The starting design is a 63-residue, three-helix minibinder set against a PEP-CTERM/exosortase system-associated acyltransferase from Pseudomonadota. All structures and binding effects here are computed, not measured.

Target sequence: MNRQKQSFDHCFEVFLADTPESKKIHYQLRYRVYCDEMGFDDTEQFPAQQEIDEWDKSAVHFLVRHKYTQQWLGGLRMVMPKGHVFPFQESSSSHQRLPNGRYKNSVEISRLCVIKEARRFAFRNSAVEVAEENRKISFLHDYRNINRDIMWGLYRAAAVYSVQQGIKHWYMLADPALAYSIKKQGLDIQQLGDASRQSARLLYYLNTKQVLENSLWFEGYRHDFRLYSDIATDVPVDMRGRQVKQIGVISYVSRI

Starting design: FFDPDSDDKRDRAIDLTLDTLEEKYGDDMDAIERAVAYLVSHTQDEEAEAMEAALEEFKRRRQ

Predicted starting complex, target first:
Amino acid sequence: MNRQKQSFDHCFEVFLADTPESKKIHYQLRYRVYCDEMGFDDTEQFPAQQEIDEWDKSAVHFLVRHKYTQQWLGGLRMVMPKGHVFPFQESSSSHQRLPNGRYKNSVEISRLCVIKEARRFAFRNSAVEVAEENRKISFLHDYRNINRDIMWGLYRAAAVYSVQQGIKHWYMLADPALAYSIKKQGLDIQQLGDASRQSARLLYYLNTKQVLENSLWFEGYRHDFRLYSDIATDVPVDMRGRQVKQIGVISYVSRI
Amino acid sequence: FFDPDSDDKRDRAIDLTLDTLEEKYGDDMDAIERAVAYLVSHTQDEEAEAMEAALEEFKRRRQ
Repeated sequence: MNRQKQSFDHCFEVFLADTPESKKIHYQLRYRVYCDEMGFDDTEQFPAQQEIDEWDKSAVHFLVRHKYTQQWLGGLRMVMPKGHVFPFQESSSSHQRLPNGRYKNSVEISRLCVIKEARRFAFRNSAVEVAEENRKISFLHDYRNINRDIMWGLYRAAAVYSVQQGIKHWYMLADPALAYSIKKQGLDIQQLGDASRQSARLLYYLNTKQVLENSLWFEGYRHDFRLYSDIATDVPVDMRGRQVKQIGVISYVSRI
Repeated sequence: FFDPDSDDKRDRAIDLTLDTLEEKYGDDMDAIERAVAYLVSHTQDEEAEAMEAALEEFKRRRQ
């Protein structure tokens, strides 16, 4: 690939969703992507327009927003070792057992989502807004890269958090084609067990320190993450600024 | 790095992915196409192009 990589840090920020309100942002992004855009789930199953399951109560969530528009663009979930098993262990097709003691320093990575409009907001940075014809050409070349770049930003933030929490092992169910692409990027993703022939995504493993040793992170993913609580203010009773109004999900719907 | 076997491994991973999607969605070709579009947006350019080509061949066989 001969394209010059865009710097993630110039366009996007990653947050740890450390409040109930910020977690709702991820549930709404999941609904938008999995139910509305992909049609994977029936929209009537989630009348509050939030895709949630039983594992979310023991999970940590990360969010990406566009720096300049402040719209929320994507998210990722880490299911923490706070119960007895992970979701993948309850899958009948996998039934993997962890080595003794492994559970407590492991997580399951899931619920990656990036909205399709993320590409439009990336082109509103200073470099893209000036070059209109280049914007169209750049859009065709960078379309897949922007969502991928957001995915990498989320993975890096989750890996940094994992190491900070003493988490050494990532488990994830993934499509083989995505796992191949992750491996080609230089992350040492390993398939556990035989390829499924019948029903389930395959189970993959990553070591968190090996994730962080990738050279990709030195090319524009150098910031870890911020706390959502650090930017959430309930204050602006002053005479000046009004705070922004809606959560980012509402904003991006208006831009279709 | 060029790896002469990498195209074969890529193509096998793509074929297995399409087989899994067919098992999950059956005749719902729109759902399969949306799932592939999602994966394309998160893969590298060479894998994305190969996956799009494989989807078109997959659709052709089901006609």

The binder's first helix lies along target Asp175, Pro176, Ala177 and Tyr180. Its second reaches target Val33, Met38, Asn147 and Met151, while the following loop and third helix meet target Ser181 and Lys184. Each variant edits the parent sequence, meaning the best binder so far.

## Variant 1: Asp45Gly

Binder Asp45, in helix 3, only grazes target Arg144, Asn145 and Arg148. Does Asp45Gly make the binder–target association less stable?

Prediction: Yes, association becomes much less stable. No reliable pose emerges, so contacts cannot explain the loss. Glycine may loosen the helix or remove a helpful charge near the target's arginines.

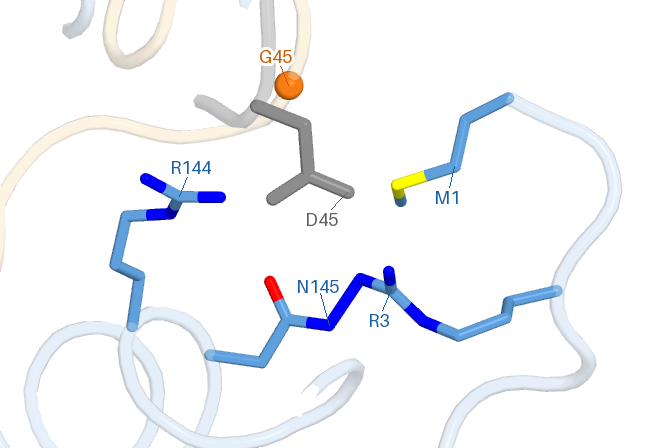
Asp45Gly overlaid on the parent's pose near target Arg144 and Asn145, with the old side chain gray, the new residue orange and target residues blue. These views use one predicted model apiece and draw its polar contacts as dashes; the text goes by what most predictions agree on, which may be fewer bonds.

## Variant 2: His42Leu

Binder His42, in helix 2, rests against target Asn147 and Met151. Does His42Leu compromise recognition of the target?

Prediction: No, recognition improves greatly, and this becomes the parent sequence. Leucine keeps both contacts and adds target Leu178, suggesting that the pocket prefers a nonpolar occupant. Binder Tyr38 and Glu47 also gain hydrogen bonds.

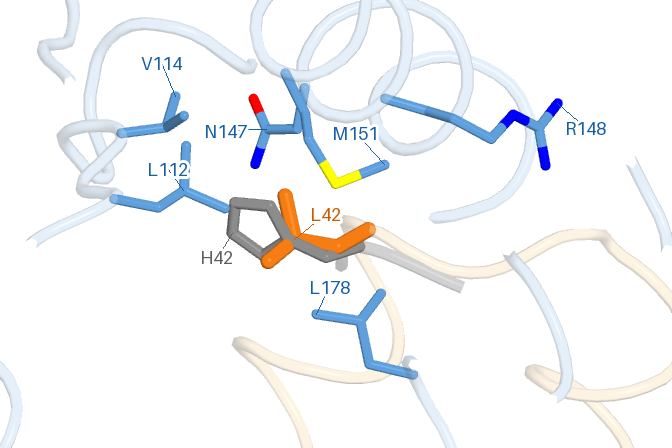
His42Leu among target Asn147, Met151 and Leu178.

## Variant 3: Tyr38Phe

In helix 2, binder Tyr38 touches target Val33 and Met38 and hydrogen-bonds to the backbone of Leu112 and Val114. Is Tyr38Phe an improvement on the parent sequence?

Prediction: No, roughly equal. Phenylalanine retains only the Met38 contact, so the hydroxyl's bonds appear dispensable.

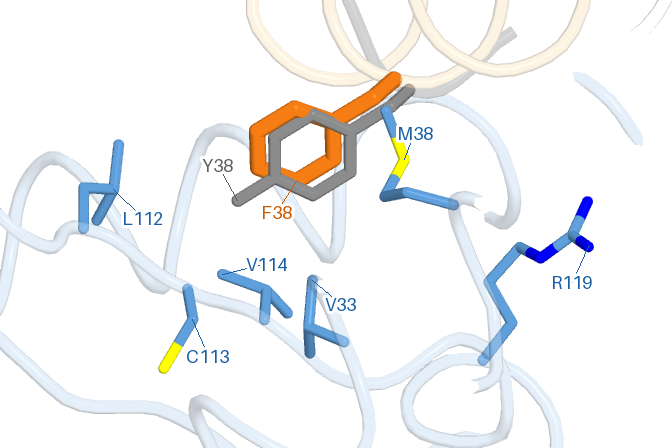
Tyr38Phe beside target Val33, Met38 and Val114.

## Variant 4: Leu39Phe

Binder Leu39, in helix 2, sits against target Asp175. Is the Leu39Phe variant a tighter or a looser binder than the parent sequence?

Prediction: Much looser. The ring still meets Asp175, while binder Glu47 loses its hydrogen bond to target Ser181. The site may be too cramped for an aromatic side chain.

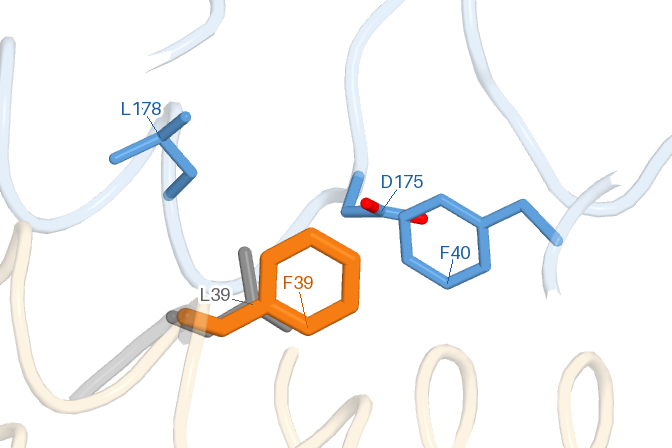
Leu39Phe near target Phe40, Asp175 and Leu178.

## Variant 5: Leu42Phe/Thr43Met/Gln44Gly

Binder Leu42 contacts target Asn147, Met151 and Leu178. In the next loop, Thr43 touches target Leu178 and Ser181, and Gln44 meets target Ser181 and Lys184. Does Leu42Phe/Thr43Met/Gln44Gly make the association less stable?

Prediction: No, it becomes more stable, and all three edits carry forward. Phe42 trades Leu178 for target Leu112 and Val114, Met43 adds target Ala177, and Gly44 keeps a backbone hydrogen bond to Ser181. Fuller nonpolar packing probably helps, though no single edit can take the credit.

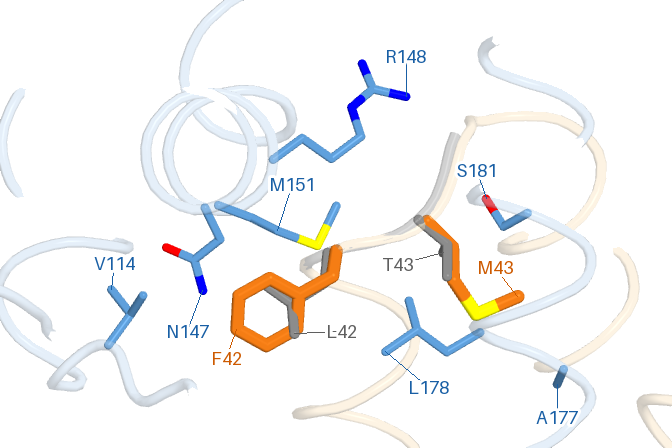
Leu42Phe/Thr43Met among target Val114, Met151, Ala177 and Leu178.

## Variant 6: Ser41Lys/Gly44Ser

Binder Ser41, in helix 2, hydrogen-bonds to target Asn147, and the Gly44 backbone to target Ser181. Does Ser41Lys/Gly44Ser compromise recognition?

Prediction: No, recognition is essentially unaffected. Lys41 lies against Asn147 and bonds backbone to backbone with target Arg148, while Ser44 makes little contact. Gains and losses elsewhere may cancel.

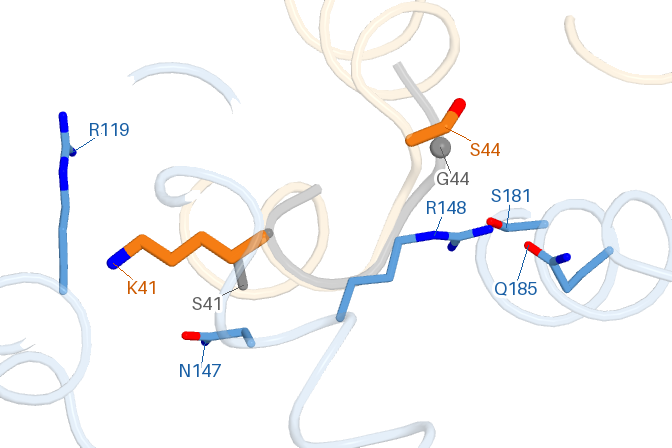
Ser41Lys/Gly44Ser near target Asn147, Arg148 and Ser181.

## Variant 7: Leu16Tyr/Glu47Val

Binder Leu16, in helix 1, touches target Pro176. Binder Glu47, in helix 3, meets target Tyr180 and Ser181 and forms a salt bridge with Lys184. Does Leu16Tyr/Glu47Val improve on the parent sequence?

Prediction: No, the two are about level. Tyr16 adds target Leu202 and hydrogen bonds to the backbone of Ser196 and Ser199. Val47 keeps the packing but loses the polar bonds, possibly offsetting that gain.

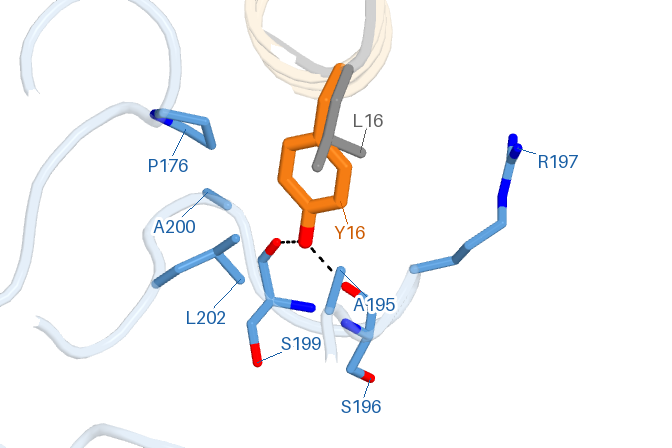
Leu16Tyr beside target Pro176, Ser196, Ser199 and Leu202.

## Variant 8: Phe1Asn/Lys9Asp

Phe1, at the binder's tip, has no lasting target contact, and Lys9 in helix 1 only brushes target Tyr180. Does Phe1Asn/Lys9Asp give a tighter or a looser binder?

Prediction: Tighter, and both edits join the parent sequence. Asn1 hydrogen-bonds to target Gln190 and the Gln191 backbone, and binder Phe2 settles against target Pro176 and Tyr180. Asp9 stays peripheral. A better seated terminus could explain the gain, as could the altered charge.

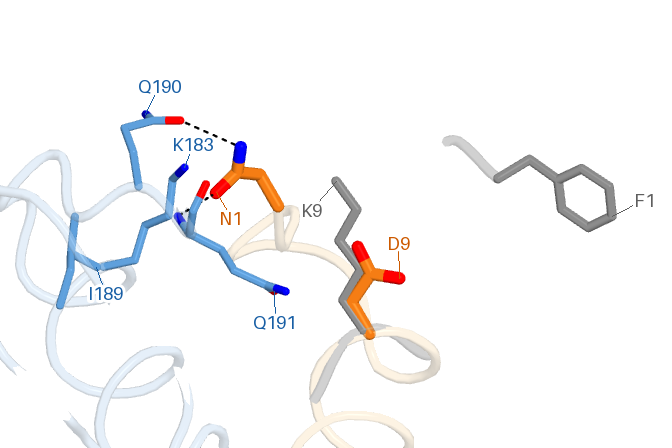
Phe1Asn/Lys9Asp, with the old binder overlaid on the new pose, near target Gln190 and Gln191.

## Variant 9: Ala13Trp/Arg34Ile/Met43Leu

Binder Ala13 (helix 1) touches target Pro176, Arg34 (helix 2) hydrogen-bonds to the target Met38 backbone, and Met43 contacts target Ala177, Leu178 and Ser181. Does Ala13Trp/Arg34Ile/Met43Leu destabilize the association?

Prediction: Yes, severely. Trp13 adds target Tyr180, Ile34 touches Met38 without the hydrogen bond, and Leu43 keeps methionine's partners. Tryptophan's bulk or the missing bond may be responsible.

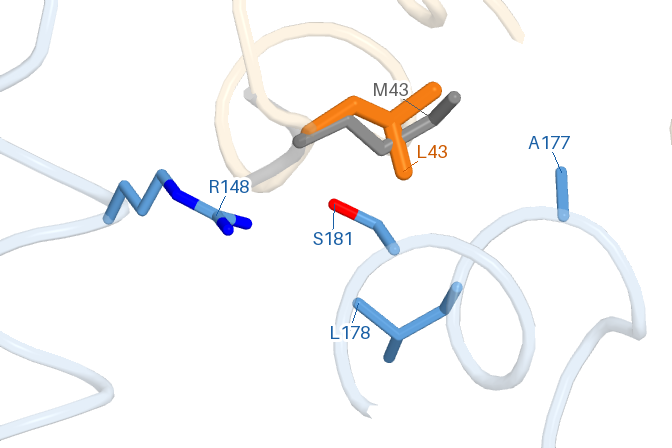
Met43Leu beside target Ala177, Leu178 and Ser181.

## Variant 10: Asn1Asp/Met43Leu

Binder Asn1 bonds to target Gln190 and Gln191, and Met43 lies on target Ala177, Leu178 and Ser181. Does Asn1Asp/Met43Leu compromise recognition?

Prediction: No, recognition is about the same. Asp1 loses the hydrogen bonds, so they seem inessential, and Leu43 keeps Ala177 and Leu178. Leucine's apparent tolerance here points to the other two edits in the previous variant.

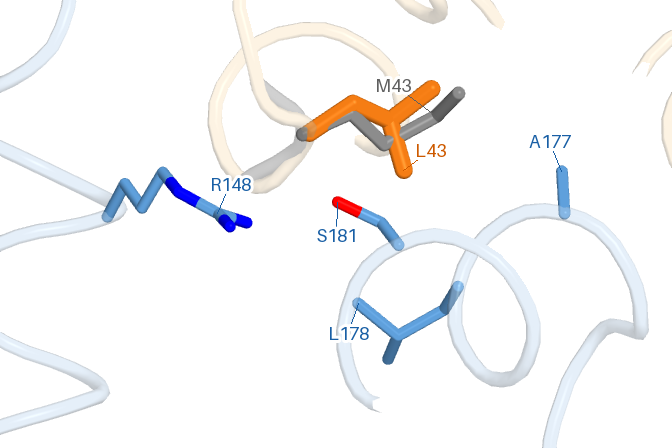
Met43Leu near target Arg148, Ala177 and Leu178.

## Variant 11: Val40Gln

Binder Val40, in helix 2, makes no persistent contact with the target. Is Val40Gln an improvement on the parent sequence?

Prediction: No, roughly equal. Glutamine finds no partner either, probably because this position lies outside the interface.

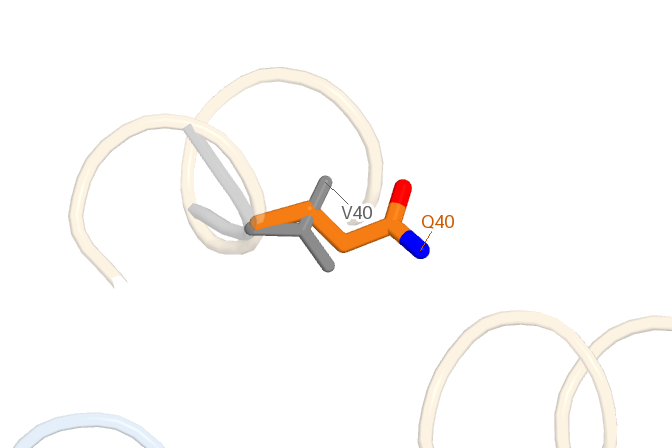
Val40Gln, with no target residue near enough to draw.

## Variant 12: Ile14Gly

Binder Ile14, in helix 1, scarcely reaches target Ala177. Is the Ile14Gly variant tighter or looser?

Prediction: Neither; expected affinity about matches the parent's. Glycine is equally marginal, and binder Met51 loses contact with Ala177. The isoleucine seems to contribute little.

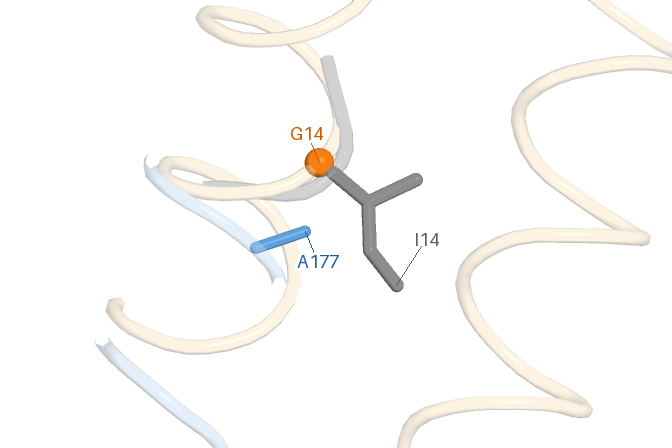
Ile14Gly near target Ala177.

## Variant 13: Arg10Trp/Thr17Leu

In helix 1, binder Arg10 leans on target Tyr180, while Thr17 touches target Asp175 and Ala177 and hydrogen-bonds to the latter's backbone. Does Arg10Trp/Thr17Leu make the association less stable?

Prediction: Yes, far less stable. Trp10 contacts Ala177 and Tyr180, but Leu17 merely skims Asp175, and binder Arg34 parts from target Met38. Losing threonine's hydroxyl is a plausible cause, although the edits are not separated.

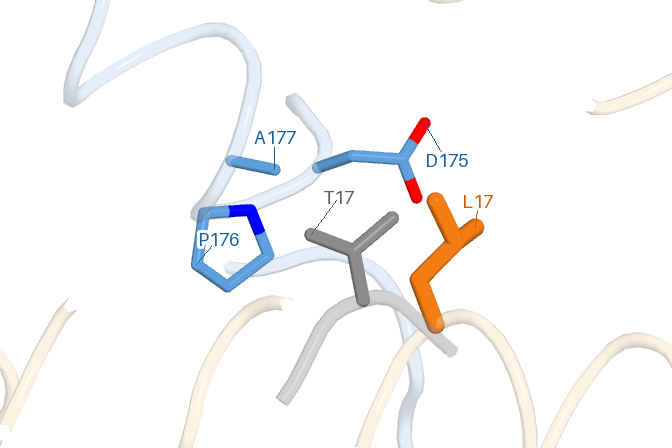
Thr17Leu beside target Asp175, Pro176 and Ala177.

## Variant 14: Thr17Trp/Tyr25Trp/Phe42Val

Binder Thr17 bonds to target Ala177, Tyr25 in helix 1 touches target Phe40, and Phe42 nestles among target Leu112, Val114, Asn147 and Met151. Does Thr17Trp/Tyr25Trp/Phe42Val compromise recognition?

Prediction: Yes, badly. Trp17 hydrogen-bonds to target Asp175 instead, Trp25 keeps Phe40, and Val42 falls short of Leu112 and Val114. An underfilled pocket and the lost Ala177 bond may both contribute.

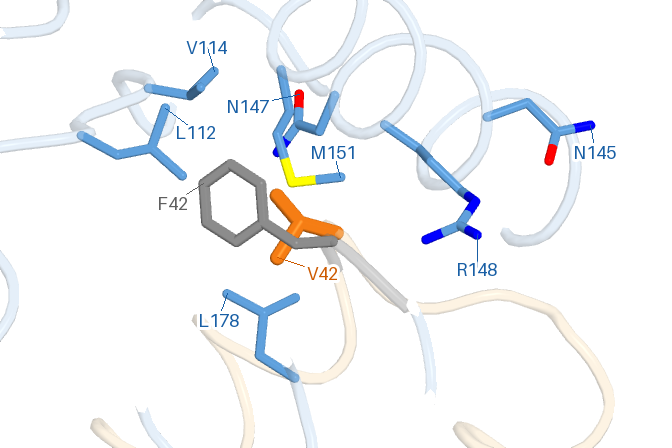
Phe42Val among target Leu112, Val114, Asn147 and Met151.

## Variant 15: Ile14Trp/Tyr38Arg

Binder Ile14 hardly meets target Ala177, whereas Tyr38 contacts target Val33, Met38 and the Val114 backbone. Is Ile14Trp/Tyr38Arg an improvement on the parent sequence?

Prediction: No, a large step backward. Trp14 lies against target Ala177 and Tyr180. Arg38 touches target Val33 and Glu37 but loses Met38 and approaches target Arg201. Charge repulsion and the missing ring are likely costs, though tryptophan's bulk may also matter.

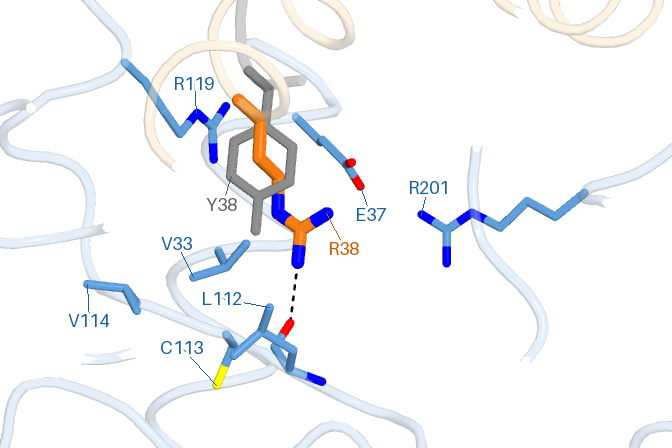
Tyr38Arg near target Val33, Glu37 and Arg201.

## Variant 16: Asn1Tyr/Phe2Trp/Leu39Tyr

Binder Asn1 bonds to target Gln190 and Gln191, Phe2 covers target Pro176 and Tyr180, and Leu39 touches target Asp175 and Leu178. Is the Asn1Tyr/Phe2Trp/Leu39Tyr variant tighter or looser?

Prediction: Much looser. Tyr1 has no lasting contact, Trp2 exchanges Pro176 for target Lys183, and Tyr39 hydrogen-bonds to Asp175 but loses Leu178. Given Leu39Phe, the ring at position 39 is the leading suspect.

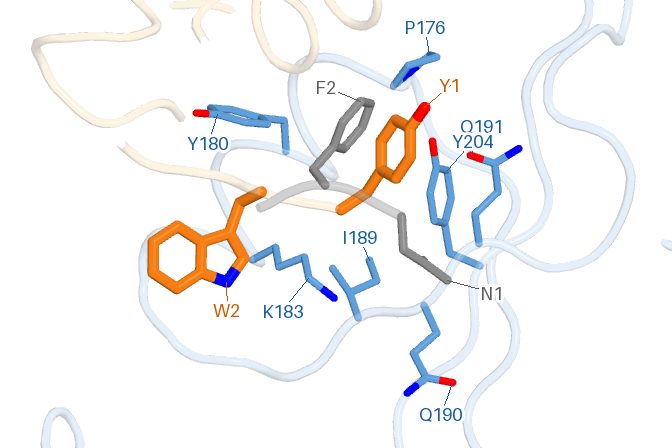
Asn1Tyr/Phe2Trp near target Pro176, Tyr180, Lys183 and Gln190.

## The final design

The best design overall carries Phe1Asn/Lys9Asp/His42Phe/Thr43Met/Gln44Gly and is predicted to bind far better than the start, with a confidently modelled interface.

Final sequence: NFDPDSDDDRDRAIDLTLDTLEEKYGDDMDAIERAVAYLVSFMGDEEAEAMEAALEEFKRRRQ

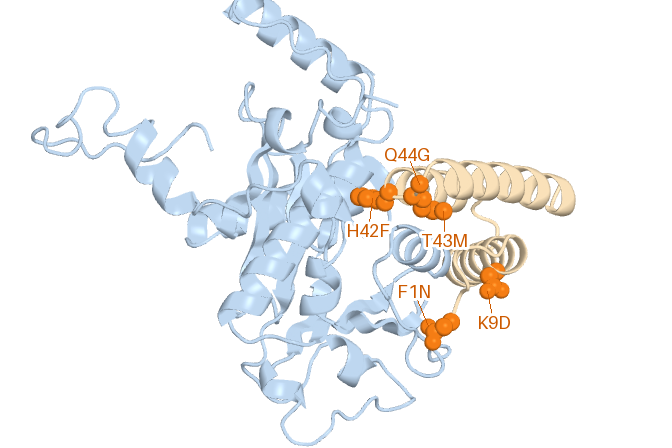
The whole final complex, with the target pale blue, the binder pale orange and side chains that differ from the start as orange spheres.

## What this target wants

The predictions favor a sizeable nonpolar side chain at binder position 42, facing target Asn147 and Met151. Leucine far outperforms histidine, and phenylalanine, accompanied by Met43 and Gly44, does better still. They also favor an aromatic ring at binder position 38, leucine at 39 and aspartate at 45. Binder Thr17 and Arg34, which hydrogen-bond to the target backbone, look worth keeping, although that evidence comes from combined edits. Binder Asn1 and Asp9 help as a pair, with Phe2 lying on target Pro176 and Tyr180.

The clearest things to avoid in the binder are glycine at 45 and an aromatic ring at 39. Combined edits also cast doubt on arginine at 38, valine at 42 and bulky residues at 13 or 17. Glutamine at 40 and glycine at 14 are predicted to make little difference.